The target is the BppU N-terminal domain-containing protein from Acinetobacter, which may be shown here as one domain of a longer chain: MNNAYIKIGDSFAVPIQFYDTEQDVGMMITNDMNITAQIVNSSNEVIASPSITVYPDQVIDAGFILLEVPASLTRLWKVGTAQLDIKLEIDGNVRHSQNIQFRIERSITQ

The starting binder is a nanobody, numbered sequentially from its first residue: EVQLVESGGGVVQPGGSLRLSCVASRIISSLNTMAWYRQTPGNQRDWLATIDFLDTTRYADSVKGRFTVSRDNAKNTVYLQMNSLRPEDTALYYCRDPLTLYWGQGTLVTVSS

The predicted pose of the binder on its target:
């Protein structure tokens, strides 16, 4: 059951694993990889470009990155459905991840 | 502070099954991803499986088809169902919250005849 959501005004912090489905292994992230991401709302308007931190031990945590959006930005979000994907560029070769969908929900405590 | 507690390890014969549990001490964001690792003496920890916040699962080749990761967010618990166990699966098994850099304490699985 997919219960993915974030409350408006919460710090957005989502670990993502790059995974090679043909070899069944996490894809080691190296310095020659350019990784970016965008989040859009249901109207396809960009509402954030998360900062990306590559996990420091890519032998143990192969393929793991952390996407973050500060609470100061998420507090401006509106209730609804959002999507993100991740763009990976290596030596001019570009791939995008599958879309990741989540809900943005109202926070009661201000 | 999040604490992770693994349980369910033990001694089992080849071909047997075990179910490991990992309980988090408090609720963290619904956008959380959890992972399982194992470690044999003299080696670093090896990634085995990941379950992301969409409940999409990924498996290392060595365990694909034999191990299944799942979770129950109401109980802050992640499971690893291990079937068709082999002697080479003998290891200390860890869960990991990749959002933090902390590990659980591990649970020992021994597969021997």
């Amino acid at each position: 059951m997919n219960n993915a959501y974030i409350k408006i005004g919460d710090s957005f912090a989502v670990p993502i694993q790059f995974y090679d489905t043909e070899q069944d292994v996490g894809m080691m992230i190296t310095n020659d990889m350019n990784i970016t991401a965008q989040i859009v709302n249901s109207s396809n308007e960009v509402i954030a470009s998360p900062s990306i931190t590559v996990y420091p031990d890519q032998v143990i945590d192969a393929g793991f990155i952390l996407l973050e959006v500060p609470a100061s930005l998420t507090r401006l979000w509106k209730v609804g459905t959002a999507q993100l994907d991740i763009k990976l560029e290596i030596d001019g070769n570009v791939r995008h991840s599958q879309n990741i969908q989540f809900r943005i929900e109202r926070s009661i405590t201000q | 502070e999040v604490q992770l507690v693994e349980s369910g390890g033990g001694v089992v014969q080849p071909g047997g099954s075990l179910r490991l549990s990992c309980v988090a001490s408090r609720i963290i964001s619904s956008l959380n991803t959890m992972a399982w690792y194992r470690q044999t003496p003299g080696n670093q920890r090896d990634w085995l499986a990941t379950i992301d916040f969409l409940d999409t699962t990924r498996y290392a080749d060595s365990v694909k088809g034999r191990f299944t990761v799942s979770r129950d967010n109401a109980k802050n618990t992640v499971y690893l169902q291990m079937n068709s166990l082999r002697p080479e699966d003998t290891a200390l098994y860890y869960c990991r919250d990749p959002l933090t850099l902390y590990w659980g304490q591990g649970t020992l699985v021994t597969v021997s005849s």

Every structure, contact and outcome described below was computed by a model; none was measured in an experiment.

## Variant 1: R58K

The replacement at binder position 58, in CDR2, was R58K. The calculation put it level with the parent, so R58 stayed.

In the parent, R58 lay against the target's Y19, a loop residue. K58 kept that contact, and its side chain gained a hydrogen bond to the backbone of the target's Q17. Arginine and lysine are both long and positively charged, which probably explains why one could stand in for the other. The additional hydrogen bond brought no visible gain, a first reminder that counting contacts is not the same as ranking designs.

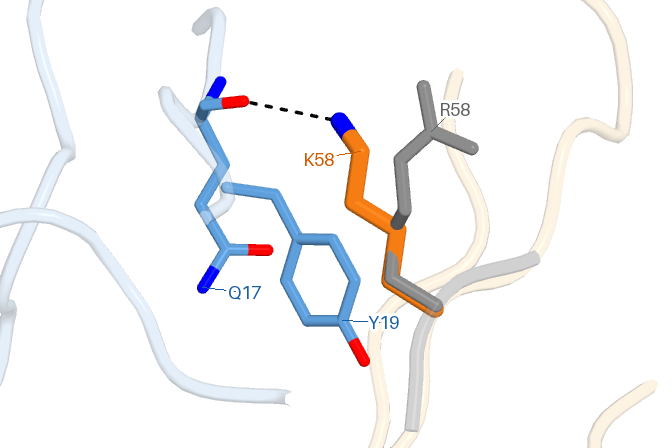
Close-up of R58K with target residues Q17 and Y19; the old side chain is gray, the new one orange and the target's residues blue. Dashes in these pictures mark polar contacts in a single prediction; some don't hold up in repeat predictions, and the text doesn't count them.

## Variant 2: L99Y

Here the replacement was L99Y, in CDR3. It was expected neither to help nor to hurt, and the parent was kept.

L99 rested on the target's A13, a small strand residue. Y99 held on to A13 and reached L66, a greasy residue on another part of the target's strand surface. Elsewhere, the binder's Y37 lost its side-chain hydrogen bond to the backbone of the target's I60. The new nonpolar contact and the lost hydrogen bond may have offset each other.

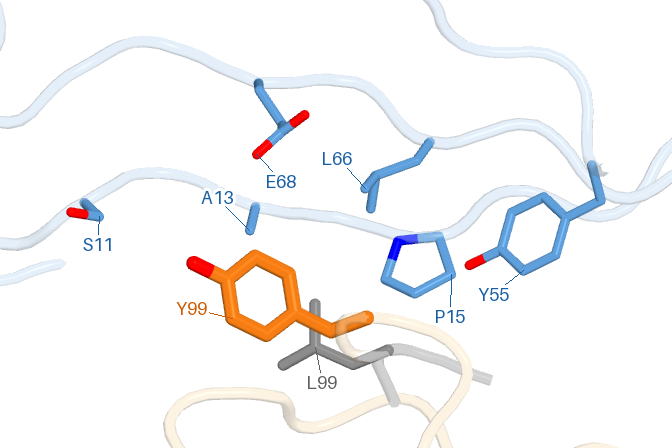
Close-up of L99Y with target residues S11, A13, P15, Y55, L66 and E68.

## Variant 3: L99T

The same CDR3 position was changed again, this time by L99T. Once more the calculation saw no real difference, and L99 remained in the parent.

The smaller, more polar T99 gave up A13. It touched the target's P15 instead, and its backbone formed a hydrogen bond to Y55. As with L99Y, the Y37 hydrogen bond to the backbone of I60 disappeared. Leucine, tyrosine and threonine differ a good deal in size and polarity, yet all three ranked alike. Position 99 therefore looks tolerant, perhaps because each side chain found some neighbor to settle against.

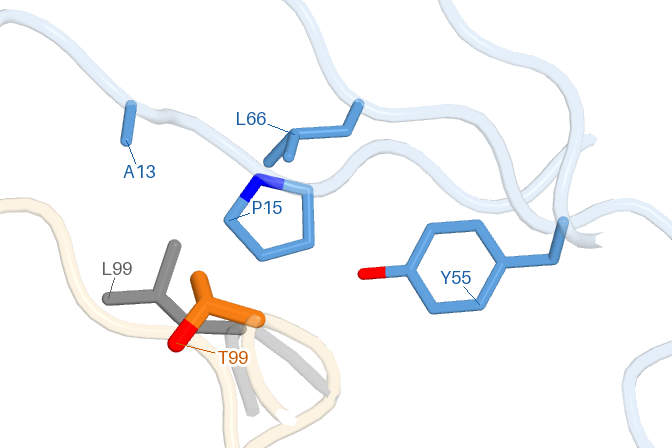
Close-up of L99T with target residues A13, P15, Y55 and L66.

## Variant 4: L31I

In CDR1, the replacement was L31I. It was ranked about even with the parent, which went forward unchanged.

L31 sat in a greasy patch of the target made by Y5, I6, F12 and V14. I31 kept Y5 and V14 but lost I6 and F12. At the same time, the backbones of the binder's F53 and L54 each gained a hydrogen bond to the target's N2. Leucine and isoleucine are equally nonpolar and have the same number of atoms, so the patch was probably still served by a suitable side chain even with fewer contacts.

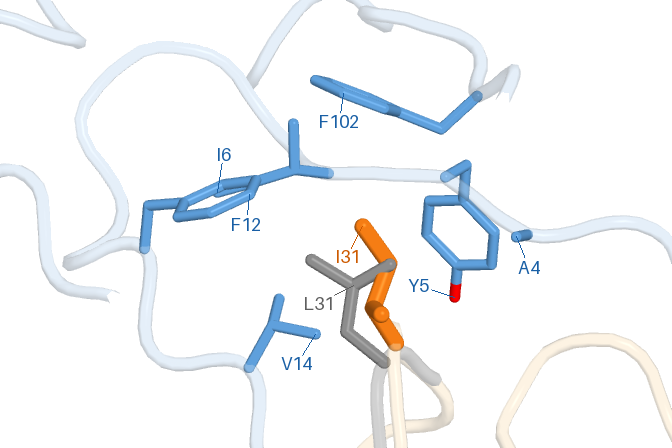
Close-up of L31I with target residues A4, Y5, I6, F12, V14 and F102.

## Variant 5: Y59M

The replacement at the end of CDR2 was Y59M. The calculation was indifferent to it, and Y59 stayed.

The one contact recorded for Y59 was a hydrogen bond from its backbone to the target's Y19. M59 made the same bond. This is a useful case for learning to separate backbone from side chain: a contact made by the backbone can often survive a change of side chain. That is the likely reason the swap of an aromatic ring for a flexible thioether chain went almost unnoticed.

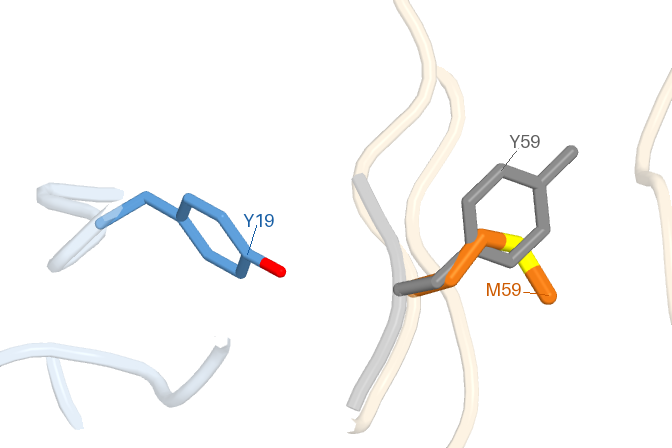
Close-up of Y59M with target residue Y19.

## Variant 6: R96N

In CDR3, the replacement was R96N. It was strongly disfavored by the calculation, and the parent kept its arginine.

R96 formed a salt bridge with the target's D61, an acidic loop residue. With N96 in its place, the model no longer gave a reliable placement of binder on target, so there are no new contacts to compare. Asparagine is shorter and carries no charge, so it cannot form a salt bridge with D61. Loss of that charge pair is the most natural explanation for so large a predicted drop.

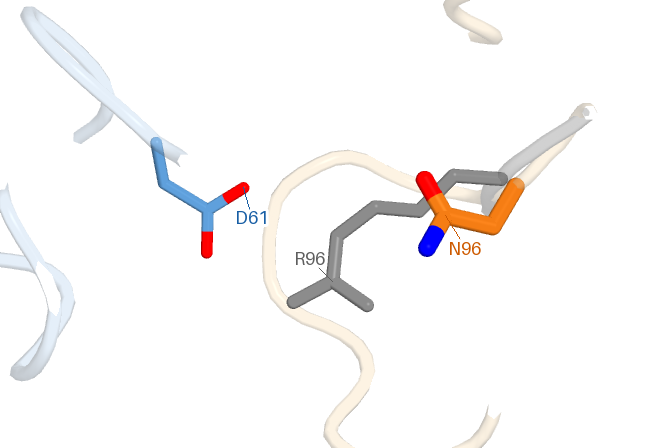
Close-up of R96N, with the variant laid onto the earlier design's pose, and target residue D61.

## Variant 7: S30T

The replacement was S30T, in CDR1. It came out level with the parent, and S30 was retained.

S30 touched the target's Y5, and its side chain formed a hydrogen bond to the backbone of that same residue. T30 did both. Threonine keeps serine's hydroxyl and adds only one methyl group, so an unchanged result fits the small size of the change.

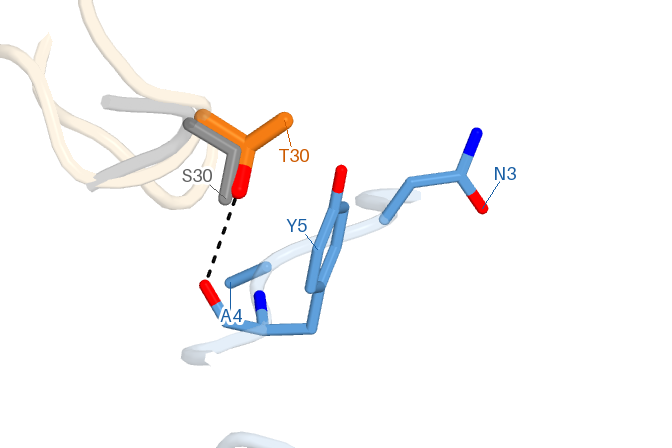
Close-up of S30T with target residues N3, A4 and Y5.

## Variant 8: S30A

At the same position, the replacement was S30A. Again the ranking hardly moved, and the parent was unchanged.

A30 still touched the target's Y5 but had no hydroxyl, so the hydrogen bond to the Y5 backbone was gone. If that bond had been carrying much of the interface, its removal should have shown. The comparison suggests it was worth little in the model, and that a small nonpolar residue is acceptable beside Y5.

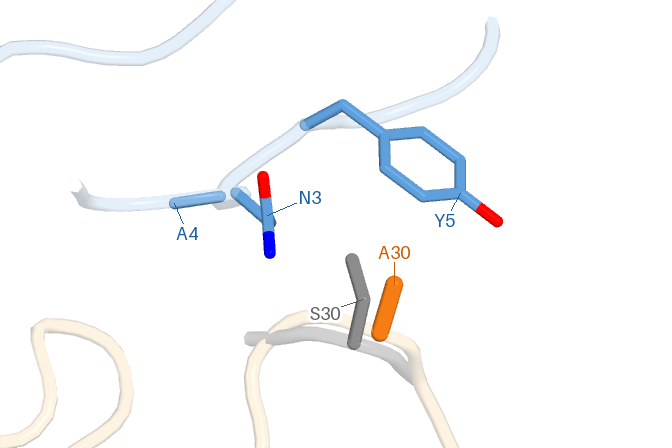
Close-up of S30A with target residues N3, A4 and Y5.

## Variant 9: S30F

Position 30 then received a large aromatic residue, S30F. This replacement was expected to hurt, by a clear margin, and the parent stayed.

F30 was left with only a marginal contact to the target's Y5, and the hydrogen bond was lost. Its neighbors suffered too: L31 no longer touched Y5 or I6, and T33 lost its side-chain hydrogen bond to the backbone of P15. The likely cause is bulk. Serine, threonine and alanine are all small and all ranked alike here, whereas phenylalanine seems to have been too large for the space and disturbed the rest of CDR1.

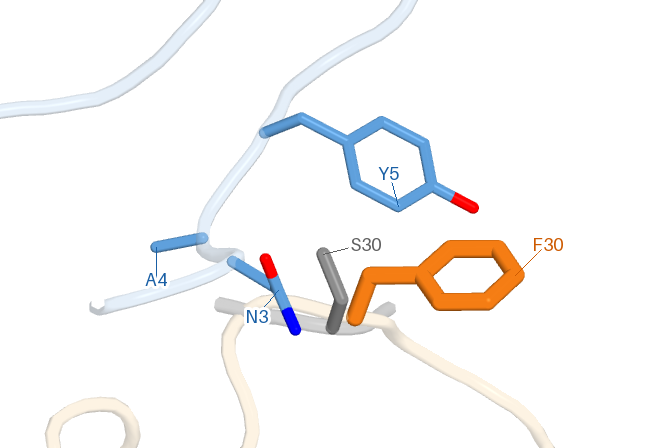
Close-up of S30F with target residues N3, A4 and Y5.

## Variant 10: S30Y, T50A and F53L

Three replacements were made together: S30Y in CDR1, with T50A and F53L in CDR2. The combination was heavily disfavored by the calculation, and none of the three was carried forward.

In the parent, S30 met the target's Y5, the T50 side chain was hydrogen bonded to Q17, and F53 lay among A4, V14 and I100. The model gave no trustworthy placement for the variant, so the fate of these contacts is unknown. A bulky ring at position 30 is a reasonable suspect after S30F, but T50A and F53L were not tested alone, and the blame cannot be divided.

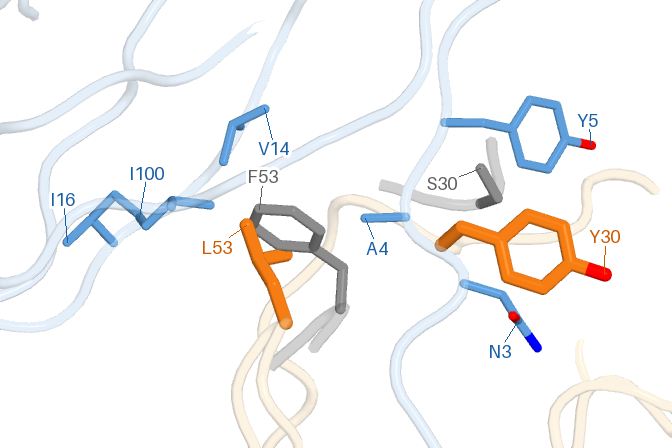
Close-up of S30Y and F53L with target residues N3, A4, Y5, V14, I16 and I100.

## Variant 11: S30F, F53R and R96G

Another triple followed: S30F in CDR1, F53R in CDR2 and R96G in CDR3. It too was expected to hurt badly, and the parent stood.

Once more there was no dependable modelled complex to inspect. Two of the sites had already given warnings: S30F alone was disfavored, and replacing R96 with asparagine was strongly so. Glycine has no side chain at all, so it likewise cannot pair with the target's D61. F53R would put a charge where a ring had faced the target's A4, V14 and I100, but its own effect was never isolated.

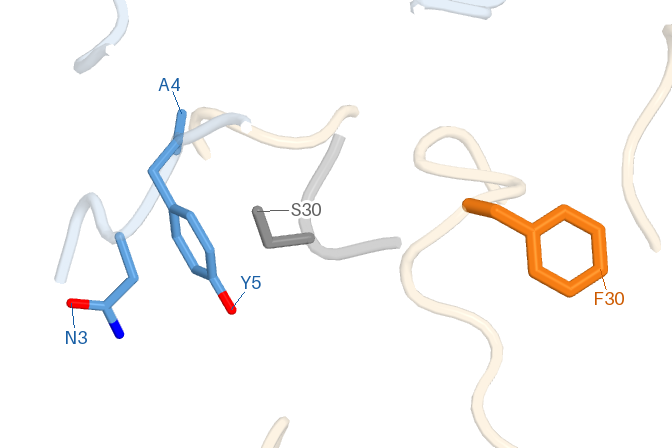
Close-up of S30F, with the variant laid onto the earlier design's pose, and target residues N3, A4 and Y5.

## Variant 12: P98D

The replacement in CDR3 was P98D. The calculation disfavored it by a wide margin, and P98 stayed in the parent.

P98 touched the target's P15, Y55 and F64, and its backbone formed a hydrogen bond to Y55. For D98 the model offered no reliable pose, so what happened to each contact cannot be read. Charge gives a plausible reason: the target's acidic D61 is close to this part of CDR3, being the partner of R96, and a second negative charge here would tend to be repelled.

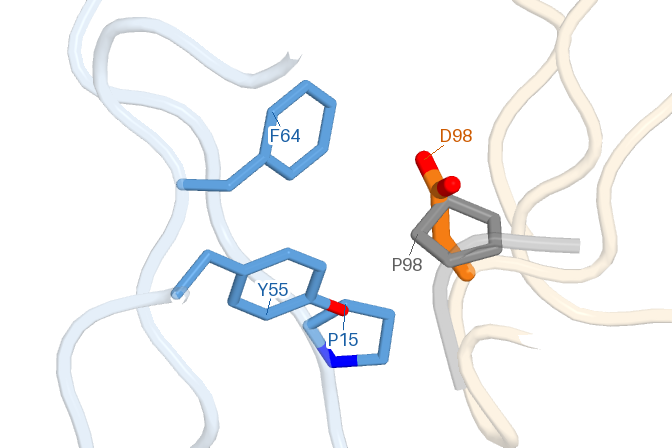
Close-up of P98D with target residues P15, Y55 and F64.

## Variant 13: S30V, L31W and Y59F

Three replacements came together: S30V and L31W in CDR1, and Y59F in CDR2. The set was expected to help, clearly, and all three became part of the new parent.

V30 stayed against the target's Y5 without serine's hydrogen bond. W31 touched A4, F12, V14 and F102, giving up Y5 and I6 in the exchange. F59 kept the backbone hydrogen bond to Y19. The added nonpolar surface in CDR1 may suit this greasy part of the target. Still, no single replacement can be given the credit, because none of the three was tested alone.

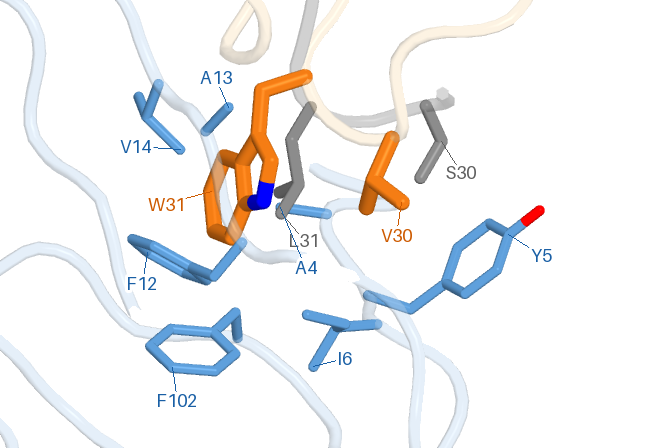
Close-up of S30V and L31W with target residues A4, Y5, I6, F12, A13, V14 and F102.

## Variant 14: L101F

On the new parent, the replacement was L101F, late in CDR3. It was disfavored by the calculation, plainly though not drastically, and L101 was kept.

Both L101 and F101 touched the target's Y55, so the direct contact does not explain the result. The changes lay nearby: Y37 lost its hydrogen bond to the backbone of I60, and P98 lost its contact with P15. The larger ring may have pushed its surroundings out of place. The missing Y37 bond is unlikely to be the whole story, since both replacements at position 99 lost it without a penalty.

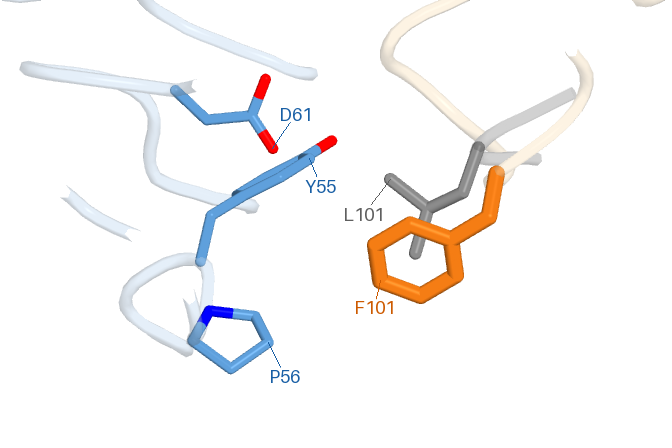
Close-up of L101F with target residues Y55, P56 and D61.

## Variant 15: T33V

The replacement was T33V, in CDR1. It was favored by the calculation, and V33 entered the parent.

Before and after, residue 33 rested on the target's P15, a strand residue. T33 had made a side-chain hydrogen bond to the backbone of P15 in the starting design, but that bond was already absent from the parent used here. Valine is close to threonine in size, with a methyl group in place of the hydroxyl. The gain probably reflects a better match between a fully nonpolar side chain and proline, although the listed contact itself did not change.

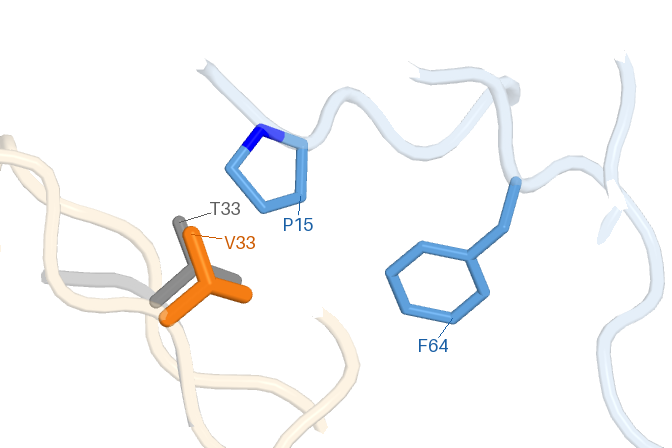
Close-up of T33V with target residues P15 and F64.

## Variant 16: L101S

Position 101 was changed again, by L101S. This replacement was expected to hurt, by a clear margin, and the parent kept L101.

L101 touched the target's Y55; S101 had no steady contact with the target. Serine is smaller and more polar, and was probably unable to fill leucine's place. Set beside L101F, the result is instructive: a larger side chain and a smaller one both ranked below leucine, which points to a site with a preferred size.

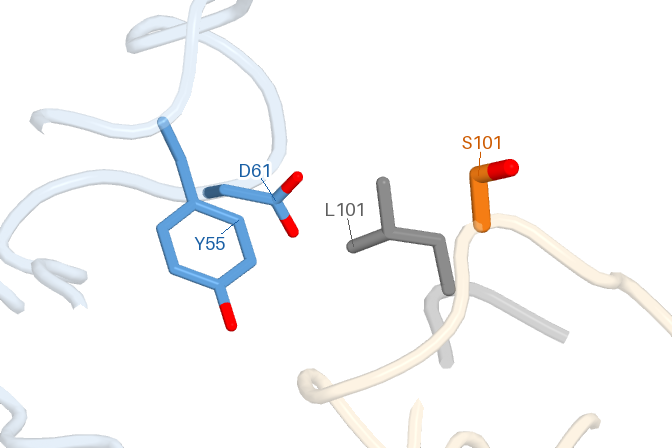
Close-up of L101S with target residues Y55 and D61.

## Variant 17: P98K

The replacement was P98K, in CDR3. It was expected to help, clearly, and K98 joined the parent.

K98 kept the backbone hydrogen bond to the target's Y55 and the contact with F64, lost P15, and gained a salt bridge with D61. Nearby, R96 now also touched I60. There were losses as well: W47 left the target's V25, and T50 gave up its hydrogen bond to Q17. The attraction between lysine and the acidic D61 is the likeliest source of the gain. It also fits the opposite fate of P98D, which carried the wrong charge for this neighbor.

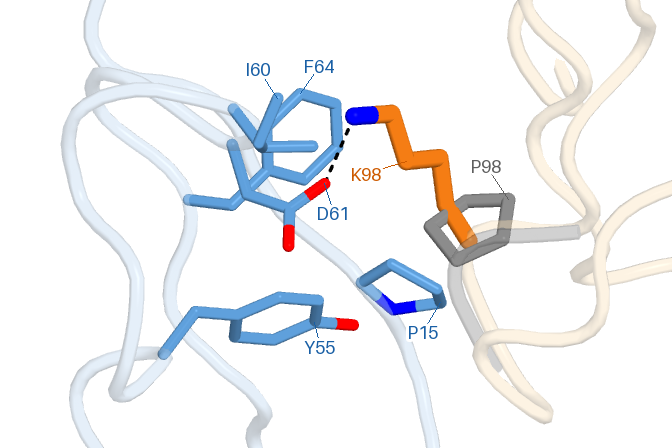
Close-up of P98K with target residues P15, Y55, I60, D61 and F64.

## Variant 18: L54D

In CDR2, the replacement was L54D. The calculation ranked it about equal to the parent, and L54 remained.

L54 touched the target's N2, a polar loop residue. D54 made no lasting contact with the target, while W31 gained one with I100. The nonpolar contact between leucine and a polar asparagine was probably worth little, so its loss cost little.

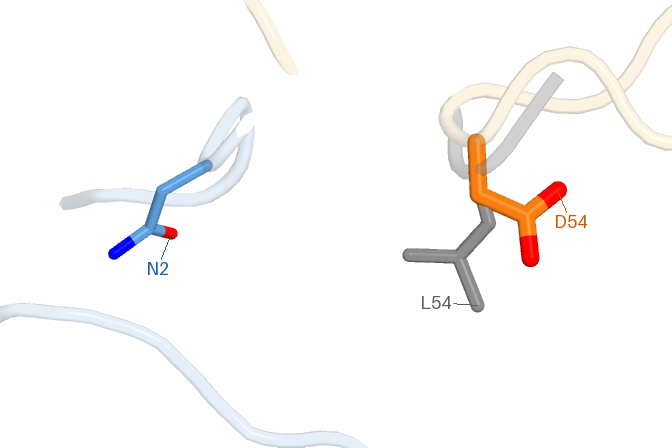
Close-up of L54D with target residue N2.

## Variant 19: W31L

The replacement was W31L, which returned CDR1 position 31 to the residue of the starting design. It was neither favored nor disfavored, and W31 stayed.

In this parent, W31 touched the target's A4, Y5, F12, V14 and F102, and its side chain was hydrogen bonded to the backbone of Y5. L31 kept all but F102 and lost the hydrogen bond, while K98 gained a contact with P15. Either large nonpolar side chain appears to serve the patch. This also tempers any claim that tryptophan drove the earlier gain of the triple replacement.

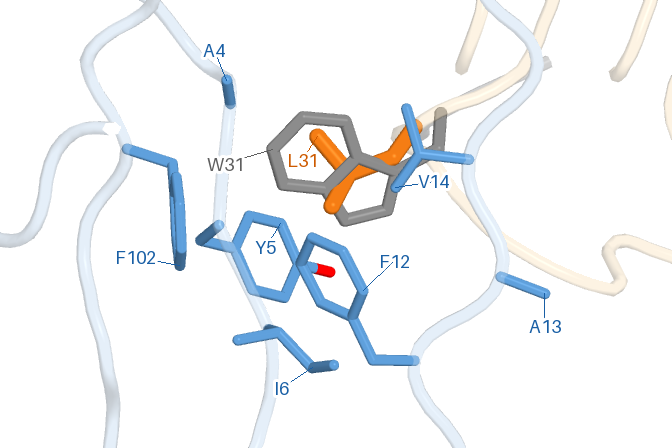
Close-up of W31L with target residues A4, Y5, I6, F12, A13, V14 and F102.

The best design overall was the parent carrying S30V, L31W, T33V, Y59F and P98K, which the calculation ranked far above the starting binder: EVQLVESGGGVVQPGGSLRLSCVASRIISVWNVMAWYRQTPGNQRDWLATIDFLDTTRFADSVKGRFTVSRDNAKNTVYLQMNSLRPEDTALYYCRDKLTLYWGQGTLVTVSS

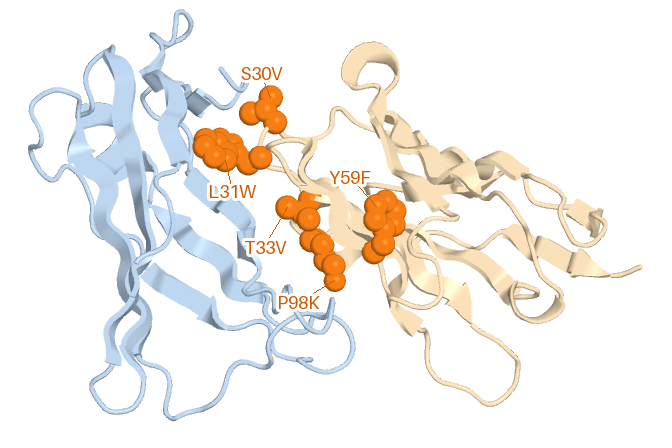
The whole final complex, with the target pale blue, the binder pale orange and the side chains that differ from the start shown as orange spheres.

## What this target wants from a binder

The predictions favor a binder that joins a nonpolar CDR1 to a positively charged CDR3. The clearest charge lesson concerned the target's D61. R96 paired with it, and R96N was strongly disfavored. Position 98 favored lysine over proline, while aspartate there fared very badly. The advice is to keep positive charge facing D61 and to avoid acidic residues beside it.

CDR1 met the target's strand residues Y5, F12, V14 and P15. Position 30 accepted small side chains next to Y5, and its hydrogen bond seemed dispensable. Phenylalanine was disfavored there; valine was present in a winning set but never judged alone. Position 31 called for a sizeable nonpolar side chain, with leucine, isoleucine and tryptophan all workable in the settings tested. Position 33, against P15, favored valine over threonine.

Leucine was the best of the three residues tried at position 101, beside Y55, so both a bulkier ring and a small polar residue are best avoided there. Positions 54, 58, 59 and 99 were more forgiving and offer room for changes made for other reasons. F53 faced V14, I16 and I100 in the final model, which suggests a nonpolar role, but it was changed only within failing combinations, so its importance remains uncertain. The same caution applies to T50.

Some framework contacts, such as the binder's K64 with the target's D24, were never varied, and nothing here shows how much they matter.